The binder, a nanobody, covers a mostly helical surface of a CV_2116 domain-containing protein from Aliamphritea. This patch is acidic at one end and runs through hydrophobic side chains to an arginine, with the target's N-terminal segment alongside. The structures and binding effects described here may be plausible, but all are computed and none measured.

Target sequence: MIKAQHKGFLIFAAPEELADGGKWSVRVLIQRNLNTASVSKQKYFRSKNTCDSREEAEAHSIFYALRVIDGKIPGQNTNSLFSVI

Starting nanobody: DVQLVESGGGVVQPGGSLRLSCVASGYTSSSYLMGWYRQAPGKEREKVAHIFMDIFISYADSAKGRFTISRDESKNTVYLQMNSLRPEDTAAYYCRALNLFTSKTYWGQGTLVTVSS

Structure prediction before any mutation:
């Protein structure tokens, strides 16, 4: 699993091979990087894009996560990772 | 459009080292997955290494521990340091830029690496 860090988040590239074969989803897990015993929150984010290989999908997934964290994807953000409930 | 120019290939003995350079123009590093690929005669082109900014680096199994991909932002250059070279590393080496917004791929012209005694 490919792992990165950005602005206090952990990023795990998690592409999935699509049912029609040969294509891979752009899917990433974003987790708060907490150094305490506090409850960590995490969420999967998906782009509409697909890729022709797992390795390309991994790179796209990391790139997509950076954009979500930086607030550059309309309708997707990390706000729920800070909620109490 | 992105233009990629490779250099640094040559003939070396087994155990030797080479450093390949890929100078890129018309690109912004924050939008591109950069990589090195190679193609030996009669074989399919294969990944050697990928790099995205200072965040993501990946190597093919054959390159791990011997090759290092790096970049110099100020020179728009991506490097491949190749150490402990073996005859099976003989190939044309290509720089690749993948636009992460559009998925468009750009290739350089290649630089030849020959490892033989």
């Amino acid at each position: 699993m490919i792992k990165a860090q950005h602005k206090g988040f952990l990023i795990f590239a998690a592409p999935e091979e699509l049912a029609d074969g040969g294509k891979w989803s752009v899917r990433v897990l974003i987790q708060r990087n907490l150094n305490t015993a506090s409850v960590s929150k995490q969420k999967y984010f998906r782009s509409k894009n697909t890729c022709d290989s797992r390795e390309e999908a991994e790179a796209h997934s990391i790139f997509y996560a950076l954009r979500v964290i930086d607030g550059k994807i309309p309708g997707q953000n990390t706000n729920s990772l800070f909620s109490v409930i | 459009d992105v233009q990629l120019v490779e250099s640094g290939g040559g003939v070396v003995q087994p155990g030797g080292s080479l450093r390949l350079s890929c100078v890129a123009s018309g690109y912004t590093s924050s939008s591109y997955l950069m990589g090195w690929y190679r193609q030996a005669p009669g074989k399919e082109r294969e990944k050697v290494a990928h790099i995205f900014m200072d965040i993501f680096i990946s190597y093919a199994d054959s390159a791990k521990g011997r090759f290092t991909i790096s970049r110099d932002e100020s020179k728009n250059t991506v490097y491949l340091q190749m150490n402990s070279l073996r005859p099976e590393d003989t190939a044309a080496y290509y720089c690749r830029a993948l636009n992460l917004f559009t998925s468009k791929t750009y290739w350089g012209q290649g630089t030849l690496v020959t490892v033989s005694s």

Numbering is sequential along each chain, not by an antibody scheme. Substitutions are always in the nanobody, and each round is compared with the reference, the best design so far.

## Round 1: positions 56 and 96

Two substitutions come together: F to Y at position 56 in CDR2, and R to K at position 96 in CDR3. The phenylalanine lies against target I2 and A59, and the arginine pairs with target E56.

The combination is predicted to be beneficial and becomes the reference. Lysine keeps the salt bridge, while tyrosine adds packing on target E58 and I62 and hydrogen bonds to E58 and the E55 backbone. Its hydroxyl plausibly helps, though neither substitution is tested alone.

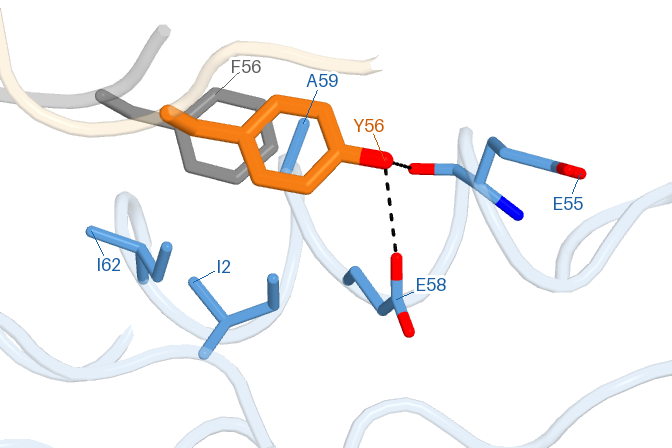
F to Y at position 56 near target I2, E55, E58, A59 and I62, with the old side chain gray, the new orange and target residues blue. The close-ups each come from a single predicted structure, whose polar contacts are dashed; the discussion ignores those that don't recur across predictions.

## Round 2: position 56

Y to N at position 56 replaces the ring that spans target I2, E58, A59 and I62.

The design ranks worse. Asparagine reaches only A59, probably being too short for those hydrogen bonds, and a salt bridge from binder K47 to target E55 also disappears.

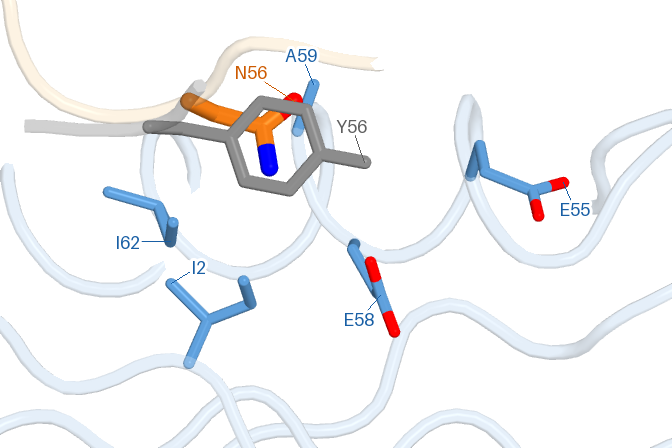
Y to N at position 56, with target I2, E55, E58, A59 and I62.

## Round 3: position 52

In CDR2, F to M at position 52 changes a residue resting on target I62, F63 and L66.

The effect is predicted to be neutral, so phenylalanine stays. Methionine trades L66 for A59, while binder M53 picks up L66. A flexible hydrophobic chain seems an adequate stand-in.

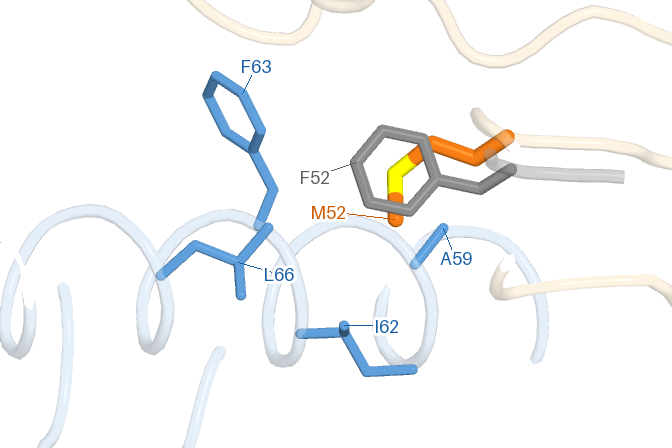
F to M at position 52, with target A59, I62, F63 and L66.

## Round 4: position 50

H to M at position 50, also in CDR2, replaces a histidine that only grazes target E55.

Superior by the score, this becomes the reference. Methionine settles against E55, perhaps fitting the glutamate's nonpolar stem better than a rigid ring can.

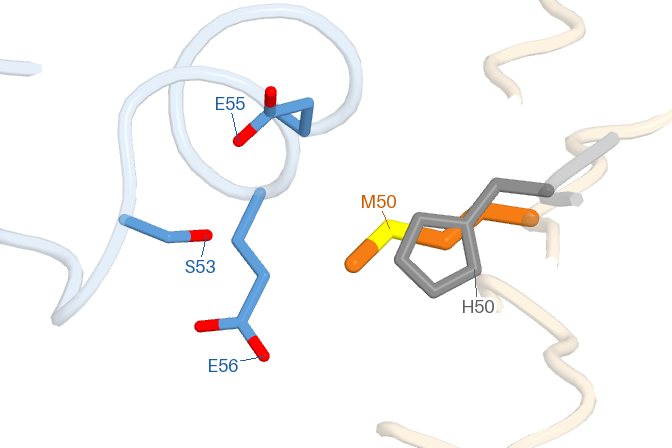
H to M at position 50, with target S53, E55 and E56.

## Round 5: position 100

L to N at position 100 alters CDR3. The leucine contacts target H60 and F63, and its backbone hydrogen-bonds to H60.

This is predicted to be strongly deleterious. Only the F63 contact survives, suggesting that asparagine is too short to hold the loop against H60.

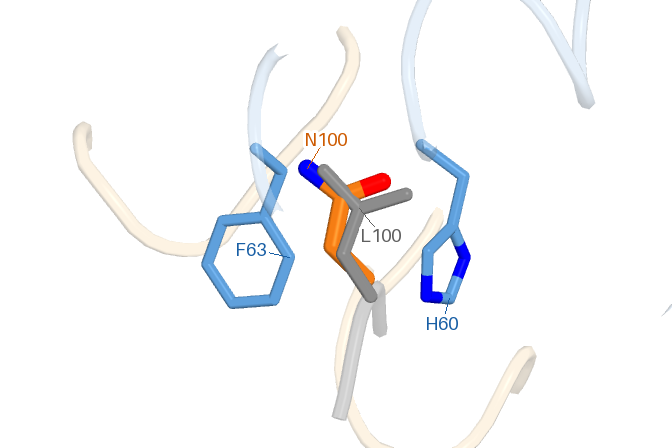
L to N at position 100, with target H60 and F63.

## Round 6: position 56

Y to H at position 56 puts a smaller ring where tyrosine packs and hydrogen-bonds to target E55 and E58.

The variant is inferior by the score. Histidine retains most of the packing but neither hydrogen bond, which may explain the drop.

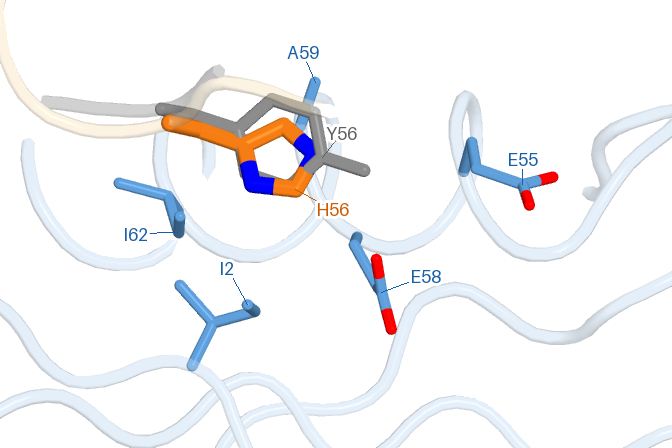
Y to H at position 56, with target I2, E55, E58, A59 and I62.

## Round 7: position 52

F to S at position 52 removes the ring covering target I62, F63 and L66.

It ranks worse. Serine makes no lasting contact, and new hydrogen bonds elsewhere do not compensate. Unlike methionine, it probably leaves this hydrophobic patch poorly covered.

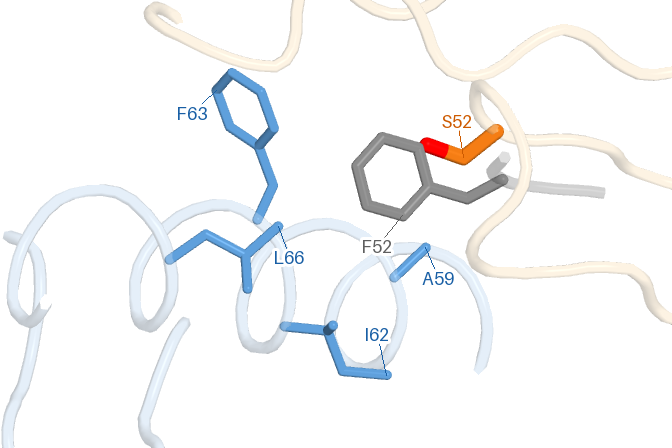
F to S at position 52, with target A59, I62, F63 and L66.

## Round 8: position 100

L to Q at position 100 returns to the leucine against target H60 and F63.

The ranking hardly moves, and leucine is kept. Glutamine preserves both contacts and the backbone hydrogen bond, and adds another bond to H60. Set beside asparagine, this suggests that reach matters more than polarity.

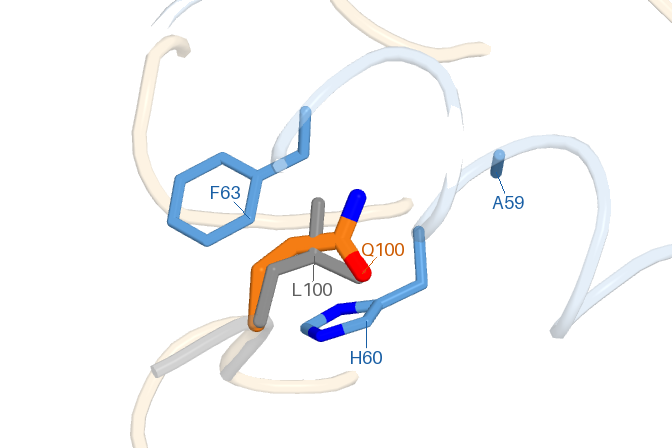
L to Q at position 100, with target A59, H60 and F63.

## Round 9: position 56

Y to K at position 56 exchanges the tyrosine, bonded to target E55 and E58, for a positive chain.

The substitution is predicted to be neutral and is not adopted. Lysine merely brushes target I2, while binder I57 moves onto target E55 and A59. The shifted pose may compensate, but the contacts do not fully explain the tie.

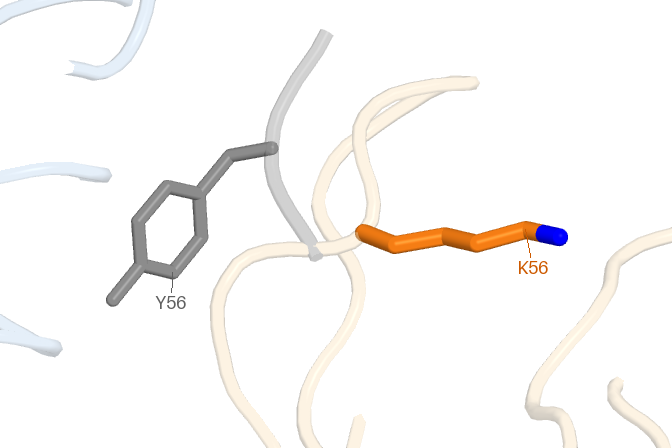
Y to K at position 56, with the old binder laid onto the new pose and no target residue near enough to draw.

## Round 10: position 101

F to L at position 101 changes a CDR3 residue lying on target F63 and R67.

Leucine ranks better and enters the reference. It touches the same residues, and binder K47 loses its salt bridge, so the contacts leave the gain unexplained.

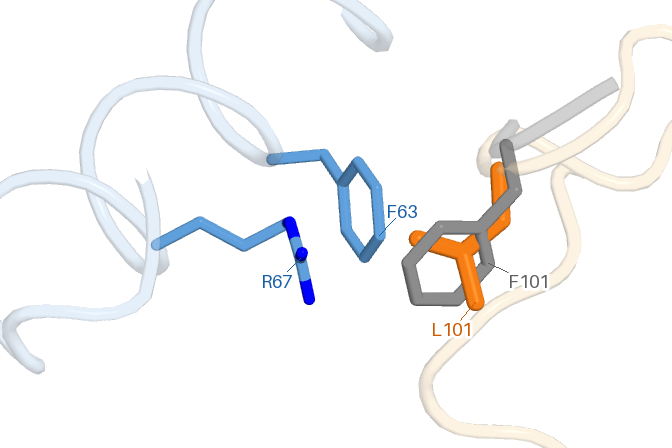
F to L at position 101, with target F63 and R67.

## Round 11: position 58

S to N at position 58 lengthens a CDR2 residue that scarcely reaches target E55.

The predicted effect is neutral, and serine remains. Asparagine does meet E55, and binder K47 regains its salt bridge, so added contacts need not improve a design.

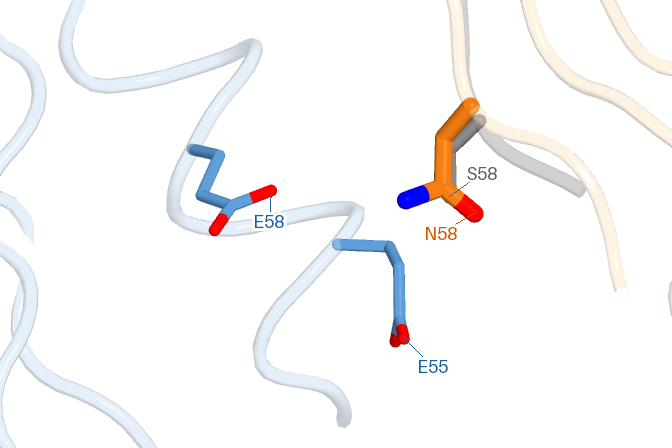
S to N at position 58, with target E55 and E58.

## Round 12: positions 55 and 58

I to L at position 55 in CDR2 accompanies S to N at position 58. The isoleucine touches target I62, and the serine skims target E55.

Together they are superior by the score, and both are carried forward. Asparagine behaves as before, while leucine spans target A4, I62 and L66. Since asparagine alone is neutral, leucine's broader packing likely supplies the gain, possibly with its help.

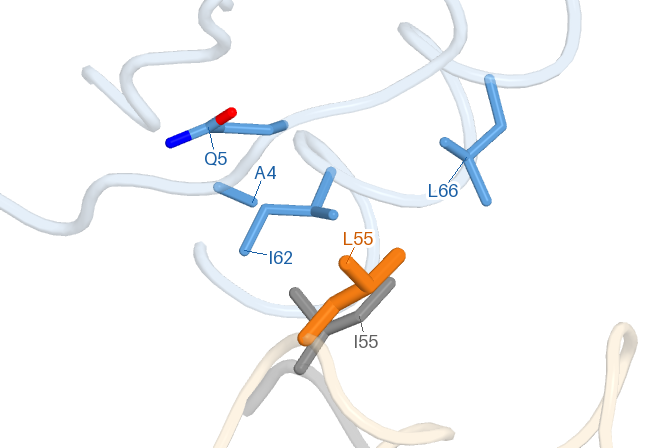
I to L at position 55, with target A4, Q5, I62 and L66.

## Round 13: position 98

L to P at position 98 replaces a CDR3 leucine leaning on target E56.

The design ranks far worse. Proline holds no steady contact, and its constrained backbone may also distort the loop.

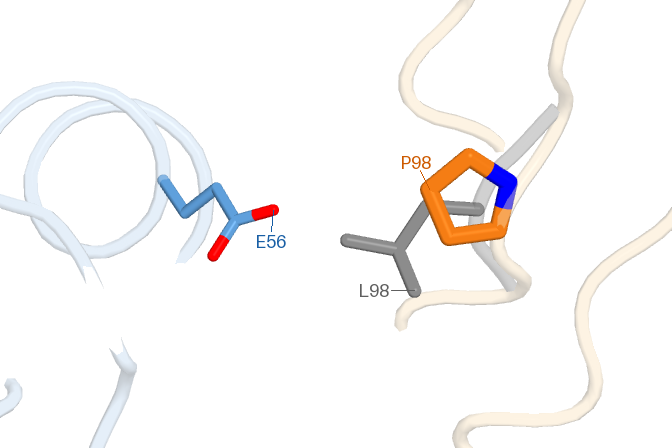
L to P at position 98, with target E56.

## Round 14: position 56

Y to N at position 56 is tried on the updated reference, where tyrosine still bonds to target E55 and E58.

Here it is predicted to be strongly deleterious. Asparagine loses hold of the target, and binder L55 leaves target A4 and L66, suggesting that tyrosine helps seat its neighbor.

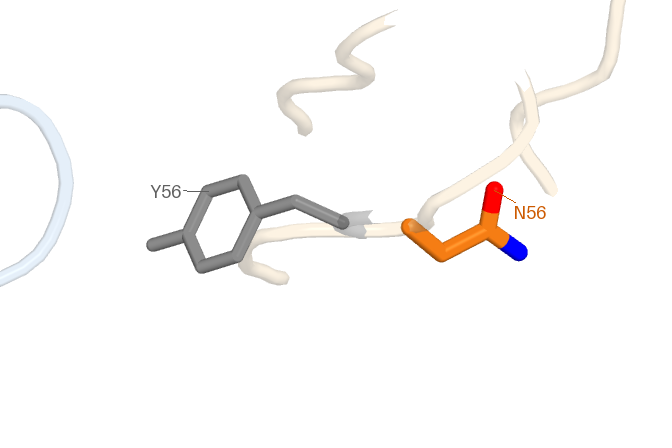
Y to N at position 56, with the old binder overlaid on the new pose and no target residue close enough to show.

## Round 15: position 101

L to E at position 101 brings a negative charge to the site touching target F63 and R67.

The two rank about equally, and leucine stays. Glutamate keeps F63 and forms a salt bridge with R67, perhaps just repaying the cost of shedding water.

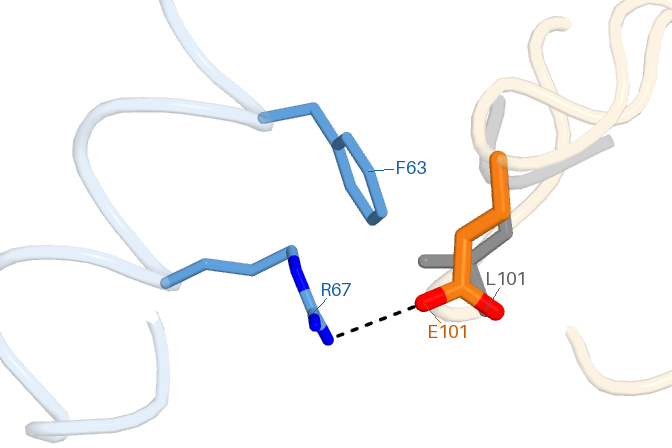
L to E at position 101, with target F63 and R67.

## Round 16: position 33

In CDR1, L to P at position 33 replaces a leucine against target E56 and A59.

The result is far inferior by the score, and the complex cannot be modelled with confidence. Proline may disrupt the local backbone, but no contacts are available to confirm this.

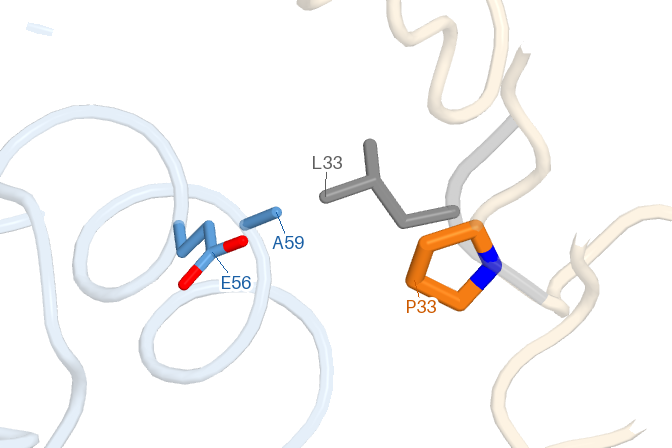
L to P at position 33, with target E56 and A59.

## Round 17: position 55

L to W at position 55 enlarges the residue touching target A4, I62 and L66.

Tryptophan ranks worse, despite keeping those contacts and hydrogen-bonding to the target's Q5 backbone. Crowding is possible, though the contacts do not show it.

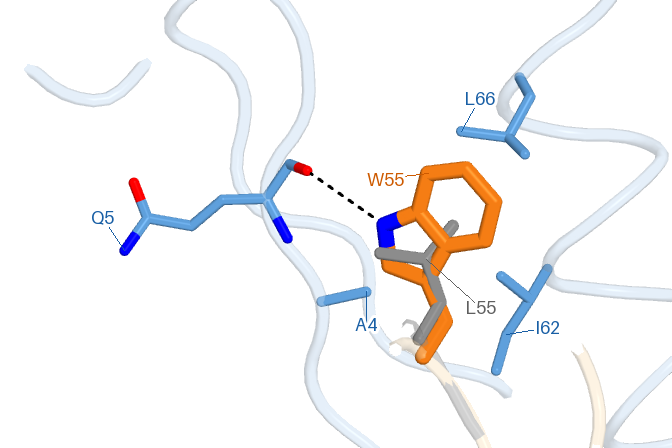
L to W at position 55, with target A4, Q5, I62 and L66.

## Round 18: positions 31 and 98

S to F at position 31 in CDR1 joins L to P at position 98. The serine grazes target F63, and the leucine rests on target E56.

The pair is predicted to be strongly deleterious. Phenylalanine finds no stable partner, and proline scarcely reaches E56. Proline alone already ranks far worse, so phenylalanine's own effect is unclear.

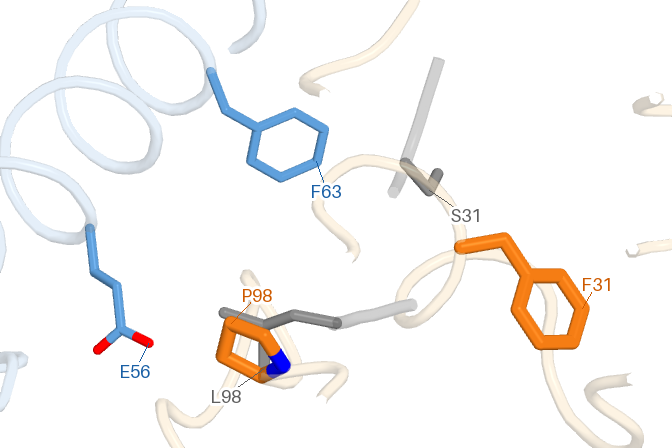
S to F at position 31 and L to P at position 98, with target E56 and F63.

## What the target asks of a binder

The best design is the reference from round 12, carrying M50, L55, Y56, N58, K96 and L101. It ranks far better than the start, with a confidently predicted interface.

Final nanobody: DVQLVESGGGVVQPGGSLRLSCVASGYTSSSYLMGWYRQAPGKEREKVAMIFMDLYINYADSAKGRFTISRDESKNTVYLQMNSLRPEDTAAYYCKALNLLTSKTYWGQGTLVTVSS

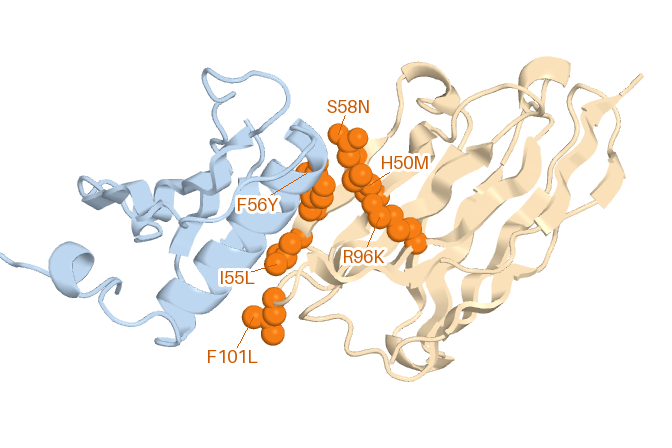
The final complex, with the target pale blue, the binder pale orange and side chains that differ from the start as orange spheres.

The predictions favor hydrophobic cover for target I62, F63 and L66, from phenylalanine or methionine at binder position 52 and leucine at 55. At the acidic end, they favor methionine at 50 and tyrosine at 56, although lysine ties with tyrosine in a shifted pose. Binder K47 and K96 pair with target E55 and E56, but their importance is not tested separately.

Binder position 100 appears to need enough reach for target H60, as leucine or glutamine provides, and 101 suits leucine or glutamate beside target F63 and R67. The predictions argue for keeping leucine rather than proline at 33 and 98, and for avoiding serine at 52, tryptophan at 55, asparagine or histidine at 56, and asparagine at 100.